Our starting design was an 88-residue minibinder that laid its strands and a connecting loop against an AsnC family transcriptional regulator from Pseudomonas.

The target sequence: MHTQTRLDRIDIAILAHLQQDSSLTNAALADKVNLSPSPCYIRVKRLEKNGYILRYSATLNIAKIAGSLTIYSEVELDEHRKESFQRFESTVRTYQDLQECHMVTGKIDYVLKFVCKSVVEYQAIMDELLQRNVGVARFYTFFVTRTVFQREGVDLQALLTPGNA

The starting binder: SKQDKILKYIDRVVPEEKREEAKKAVKEKDVNAIAAIQNKKGRKEVQVILFKKDDGGNETPLFVVPVKPESKEESKEILKEAAEIQNQ

The predicted pose of the binder on its target:
Amino acid sequence: MHTQTRLDRIDIAILAHLQQDSSLTNAALADKVNLSPSPCYIRVKRLEKNGYILRYSATLNIAKIAGSLTIYSEVELDEHRKESFQRFESTVRTYQDLQECHMVTGKIDYVLKFVCKSVVEYQAIMDELLQRNVGVARFYTFFVTRTVFQREGVDLQALLTPGNA
Amino acid sequence: SKQDKILKYIDRVVPEEKREEAKKAVKEKDVNAIAAIQNKKGRKEVQVILFKKDDGGNETPLFVVPVKPESKEESKEILKEAAEIQNQ
């Protein structure tokens, strides 16, 4: 019954704190979750090894560093077969300006997120995708004019709360 | 001027129901740049982008409108003219 690895309340607290501030020292993290440093360290390493923590990175203020455009594209493929999806996905993965690629339900097949330095750069990418044999039938572009807000991370406690009574 | 060329382009290319909104953006928001992006194989759909390009090269897209050219040749002209205006 208890042969499977699962998260306890201390593990969840560790994840929540690291999601908010991964620059915490092990001592500071241990203090926040009411552990001594050694058991805290062991738990963090287990969470990493078991794949609950994928990587550590900084969130950058790109708008302060450089001018850029955030662009969303709706994409429709002309065929809806496994080979067509795989070909498209493999091709678009090579574009460094493409930050996100999501297969979605509904009338369109994908939603893409680009961060480009210019409209012309984006135009060239999409023109190339239409010309290549990757099955793009149509796309439609939305330029972000203002980011109203963007959250980092999710409320883990809310996600792990049972449906309710 | 460049704005005059953009305004003439709008009158010729942008659908009638969107023209006044597009021209208002040019006059009130200092649009000084234009691009046209092909949306579909065969060049039967194009999105026209009106944007502001500042002295530092930062680009602010302000108005985007879909256009459906009647022919492949009209689509080519729409794309070509936008590029020519941009290169002024």
């Amino acid at each position: 019954m208890h042969t499977q690895t699962r998260l306890d309340r201390i593990d969840i607290a560790i994840l929540a704190h690291l999601q908010q501030d991964s620059s915490l020292t092990n001592a500071a993290l241990a203090d926040k979750v009411n552990l001594s440093p050694s058991p805290c360290y062991i738990r963090v390493k287990r969470l990493e090894k078991n794949g609950y923590i994928l990587r550590y990175s900084a969130t950058l203020n790109i708008a302060k560093i450089a001018g850029s455009l955030t662009i969303y594209s709706e994409v429709e493929l002309d065929e809806h077969r496994k080979e067509s999806f795989q070909r498209f996905e493999s091709t678009v993965r090579t574009y460094q300006d493409l930050q996100e690629c999501h297969m979605v339900t509904g009338k369109i097949d994908y939603v893409l997120k680009f961060v480009c330095k210019s409209v012309v750069e984006y135009q060239a990418i999409m023109d190339e995708l239409l010309q290549r044999n990757v099955g793009v039938a149509r796309f439609y572009t939305f330029f972000v004019t203002r980011t109203v807000f963007q959250r980092e991370g999710v409320d883990l406690q809310a996600l792990l709360t049972p449906g309710n009574a | 001027s460049k704005q005059d060329k953009i305004l003439k382009y709008i009158d010729r290319v942008v659908p009638e129901e969107k023209r006044e909104e597009a021209k208002k953006a040019v006059k009130e928001k200092d649009v000084n740049a234009i691009a046209a992006i092909q949306n579909k194989k065969g060049r039967k759909e194009v999105q026209v982008i009106l944007f502001k390009k500042d002295d530092g090269g930062n680009e602010t897209p302000l108005f985007v409108v879909p256009v459906k050219p009647e022919s492949k040749e009209e689509s080519k002209e729409i794309l070509k003219e936008a590029a020519e205006i941009q290169n002024q």

The binder's first strand met target helix residues Y122, Q123 and L130. Its loop and second strand followed the target strand from R138 to F143, while its third strand reached target L69, S118 and V119. Every structure and effect described here came from computer prediction, not measurement. All replacements were in the binder, each made on the best design so far, the parent sequence.

## Candidate 1: N39A

Binder loop residue N39 shared a backbone hydrogen bond with target F139 and rested against it. With alanine, the design ranked worse. The backbone bond survived but the packing vanished, a loss that may have outweighed new hydrogen bonds elsewhere.

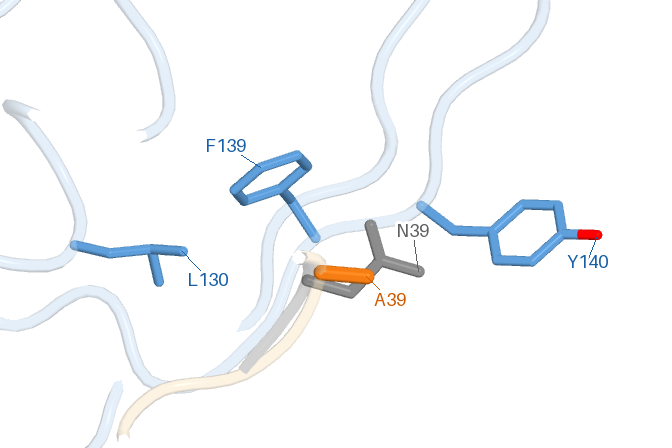
N39A beside target L130, F139 and Y140, with the old side chain gray, the new one orange and target residues blue. Only one of the repeated predictions is pictured each time, with dashes for its possible hydrogen bonds; the description keeps to bonds found in a majority of the models.

## Candidate 2: K41M/Q47P/V64L

In the binder, loop residue K41 formed a salt bridge with target D78, strand residue Q47 contacted target Y140 and hydrogen-bonded to T141, and V64 grazed target F143. This candidate was predicted to bind far worse and had no reliable placement. Proline may have disrupted the strand, though its effect was not isolated.

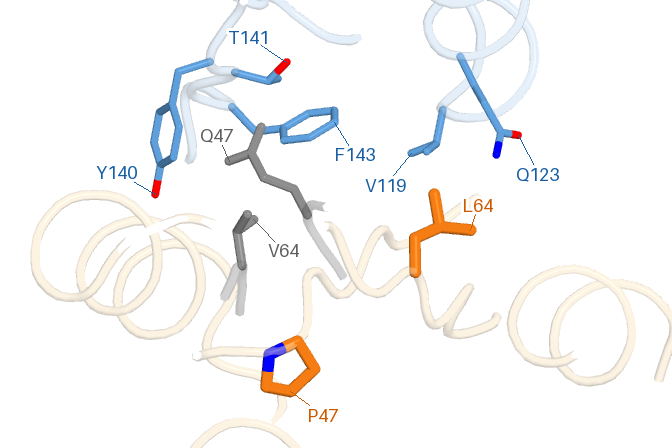
Q47P and V64L overlaid on the earlier pose, near target Y140, T141 and F143.

## Candidate 3: K41F/E45P

The binder's loop residues K41 and E45 made salt bridges to target D78 and R138, respectively. Replacing both was computed to be highly unfavorable. The pose became uncertain, perhaps because the charge pairs were gone or proline distorted the loop.

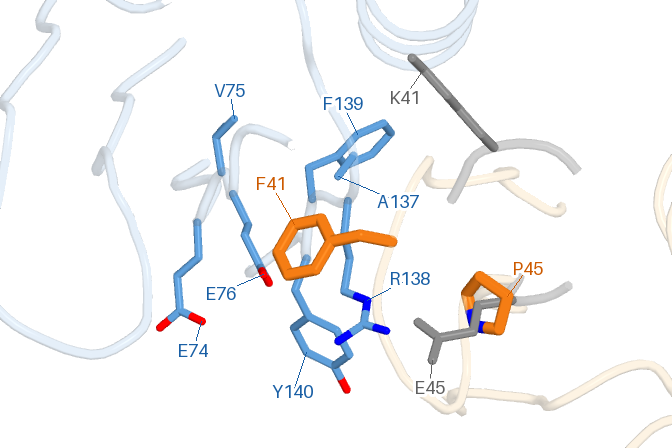
K41F and E45P overlaid on the earlier pose, near target E76, A137 and R138.

## Candidate 4: F51Y

F51, on the binder's second strand, leaned on target V119. Tyrosine was predicted to boost binding and entered the parent sequence. Its ring kept that contact, and binder Q86 gained a hydrogen bond to target Q123, so the benefit may have been indirect.

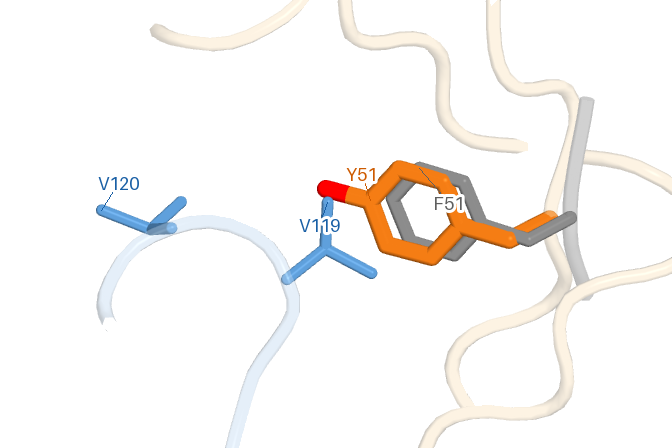
F51Y beside target V119 and V120.

## Candidate 5: A36S

In the binder's first strand, A36 hydrogen-bonded through its backbone to target Q123. Serine ranked far worse, leaving no dependable pose. A backbone bond alone did not explain this; possibly the site accommodated a hydroxyl poorly.

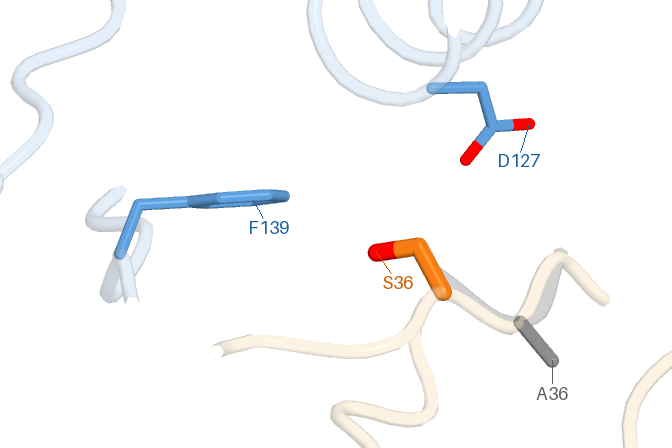
A36S overlaid on the earlier pose, near target D127 and F139.

## Candidate 6: A36G/Q38F/K40R

Here binder A36 changed along with Q38, which lay against target L130, and K40, which skimmed target L130, A137 and R138. The combination was predicted to diminish binding sharply. Glycine kept the backbone bond, but F38 made only glancing contacts, R40 put positive charge near target R138, and binder Q86 lost its hydrogen bond. Looser packing and repulsion could both have contributed.

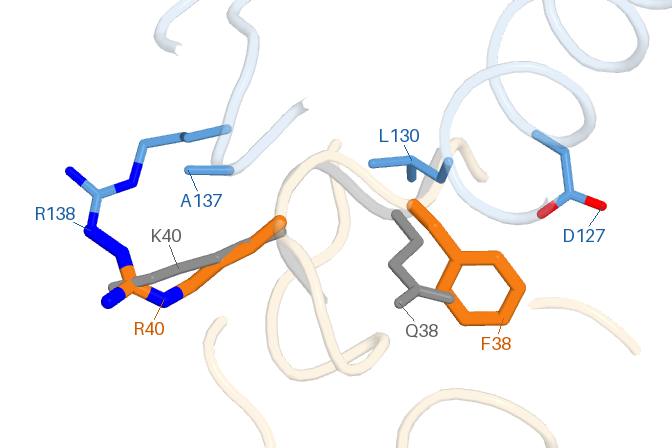
Q38F and K40R among target D127, L130, A137 and R138.

## Candidate 7: N39S/E45A/P61A

Binder N39 touched target F139, E45 paired with target R138, and third-strand P61 sat against target L69 and F143. Shrinking all three was computed to be unfavorable. Serine preserved the contacts at 39, but A45 let go of R138 and A61 of L69, making those losses the likelier causes.

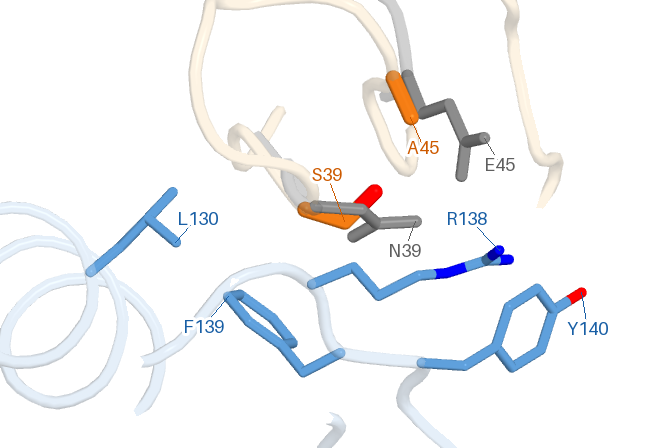
N39S and E45A near target R138, F139 and Y140.

## Candidate 8: I37M/N39A

The binder's I37 nestled among target Y122, Q123 and F139, sharing that last ring with binder N39. This pair of replacements ranked far worse, and the binder could not be placed with confidence. Flexible methionine may have fitted less well than branched isoleucine, although N39A had already carried a cost alone.

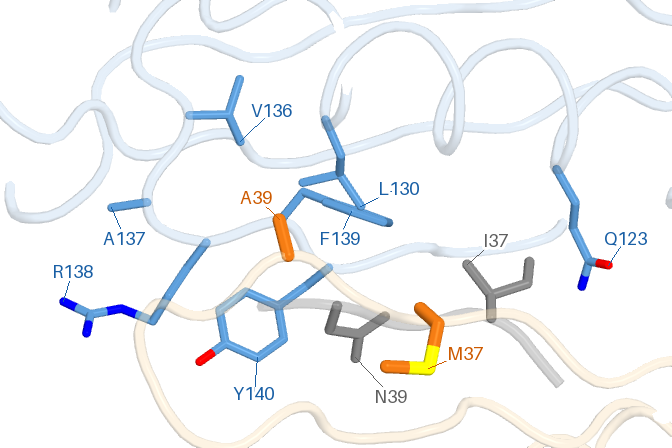
I37M and N39A near target Q123, L130 and F139.

## Candidate 9: N39K

Binder N39, still bonded to and resting on target F139, now became lysine. The design was predicted to bind much worse. No trustworthy pose emerged; a long, positive side chain perhaps sat badly so near target R138.

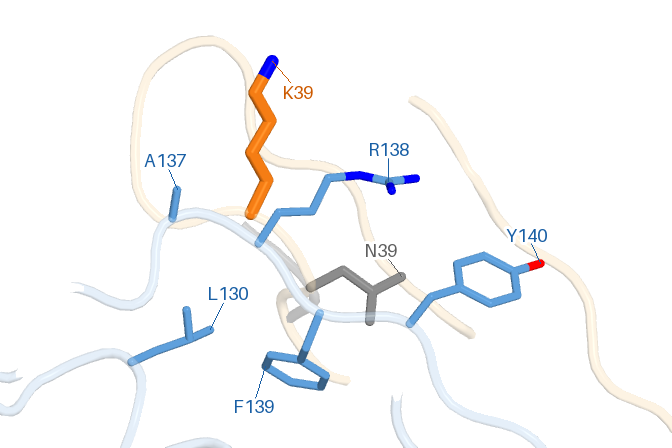
N39K overlaid on the earlier pose, near target L130, R138 and F139.

## Candidate 10: K40S/Q47E/E59D

Binder K40 only brushed the target around R138, and Q47 engaged target Y140 and T141. E59, on the binder's third strand, touched target S118 and hydrogen-bonded to the V119 backbone. Predicted to bind better, this candidate became the parent sequence.

S40 now rested against target R138, E47 retained glutamine's contacts, and the shorter D59 added packing with target L69 and V119. Binder N39 and K41 gained hydrogen bonds to the backbones of target F139 and A137. Removing a positive charge may have let the loop settle, but no single replacement could be credited.

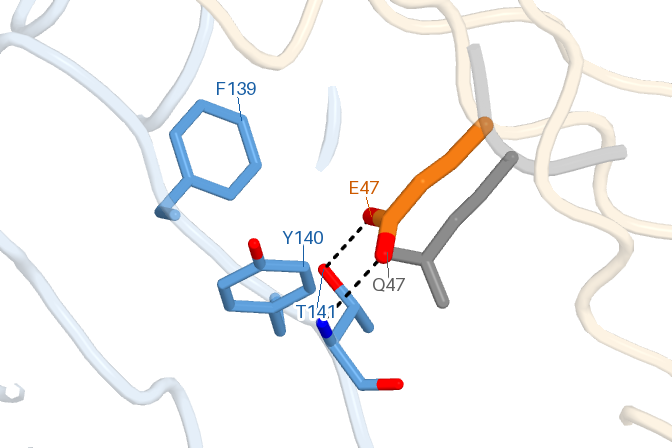
Q47E beside target F139, Y140 and T141.

## Candidate 11: A83K

A83, in the binder's third helix, had no lasting contact with the target. Lysine left the ranking essentially unchanged and was not kept. It found no steady partner either, which probably explained the indifference.

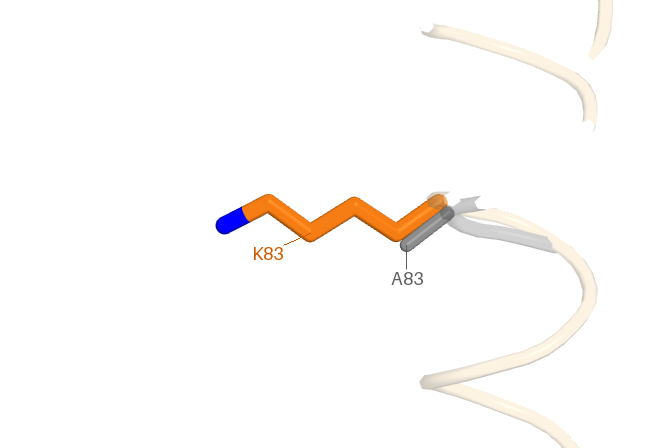
A83K, with no target residue close enough to draw.

## Candidate 12: D30G/F63M

Neither loop residue D30 nor third-strand F63 of the binder consistently touched the target. Their replacement was computed to be favorable, and both changes joined the parent sequence. The new residues also stayed off the interface, while binder K41 lost its salt bridge and binder R43 approached the like-charged target R138. These contacts did not explain the gain.

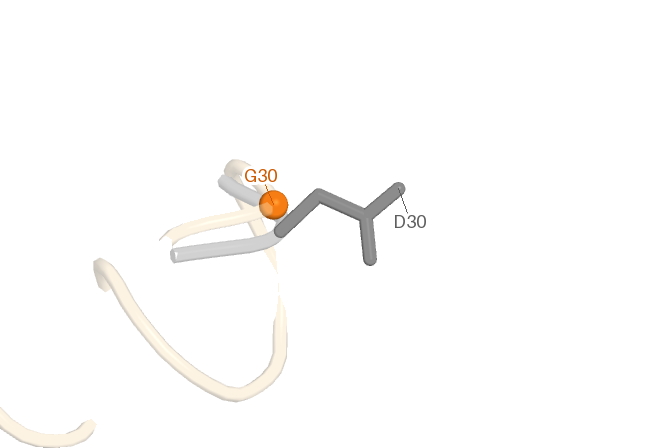
D30G, with no target residue near enough to show.

## Candidate 13: E47K/Y51D/Q86E

Binder E47 held target Y140 and T141, Y51 covered target V119, and helix residue Q86 hydrogen-bonded to target Q123. Together, the replacements were predicted to diminish binding greatly. With no reliable pose, the cause remained open, though reversing a charge and setting aspartate against a hydrophobic valine were both plausible costs.

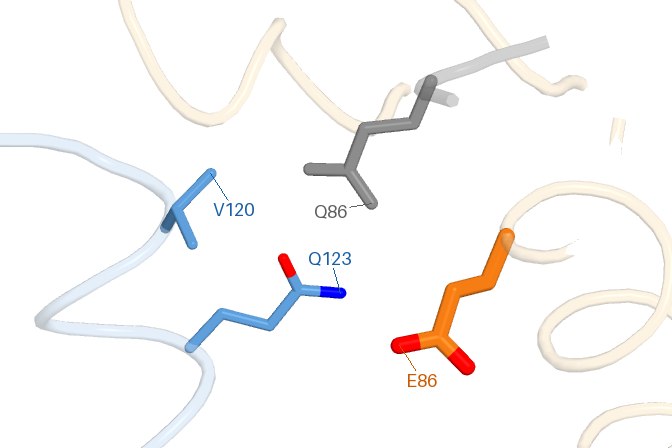
Q86E overlaid on the earlier pose, near target V120 and Q123.

## Candidate 14: N39A

This replacement returned in a parent sequence where N39 had an additional hydrogen bond to target F139. The candidate ranked about the same, so asparagine stayed. Alanine lost the extra bond but kept both the backbone pairing and, this time, the packing, while binder K41 regained its bridge to target D78. The altered surroundings apparently made a small residue tolerable.

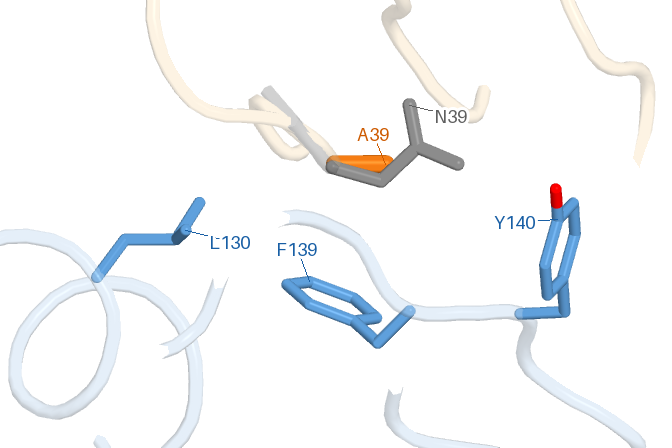
N39A near target L130, F139 and Y140.

## Candidate 15: K5L/K53R

K5 in the binder's first helix and K53 in its second strand both lacked stable target contacts. Predicted binding was about level, and neither replacement was retained. L5 stayed clear and R53 merely grazed target S118, probably too little to matter.

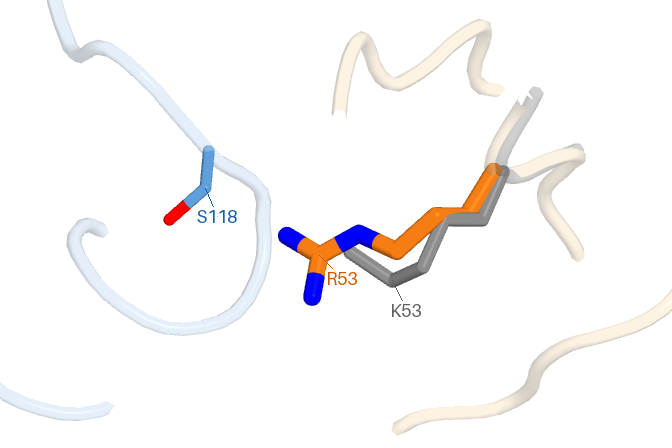
K53R beside target S118.

## What the predictions favored

The best design was candidate 12, which carried D30G/K40S/Q47E/F51Y/E59D/F63M. It ranked far better than the start and had a confidently predicted interface.

Its sequence: SKQDKILKYIDRVVPEEKREEAKKAVKEKGVNAIAAIQNSKGRKEVEVILYKKDDGGNDTPLMVVPVKPESKEESKEILKEAAEIQNQ

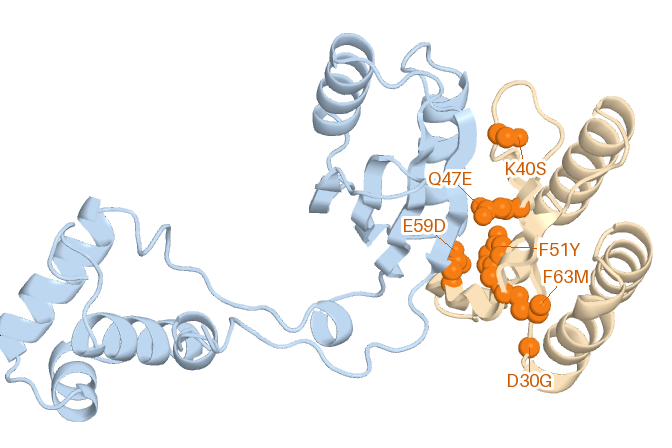
The final complex, with the target pale blue, the binder pale orange and side chains that differ from the start as orange spheres.

The predictions favored a binder that hydrogen-bonded along the target's strand, through the backbones of positions 39 and 41 to target F139 and A137, and through glutamate or glutamine at 47 to target T141. Position 39 suited asparagine, with alanine tolerated only in a later setting. Near target R138, the preferred designs had a small serine at 40 and a negative E45.

Around those bonds, they favored hydrophobic packing: binder I37 against target M126 and F139, binder I49, P61 and V64 around target F143, and tyrosine at 51 on target V119. Binder Q38 covered target L130, an acidic residue at 59 bonded to the V119 backbone, and binder A36 and Q86 held target Q123.

They disfavored serine at 36 and lysine at 39. On weaker evidence from combined replacements, they also argued against proline at 45 or 47, methionine at 37, added bulk at 38, arginine at 40, lysine at 47 and aspartate at 51.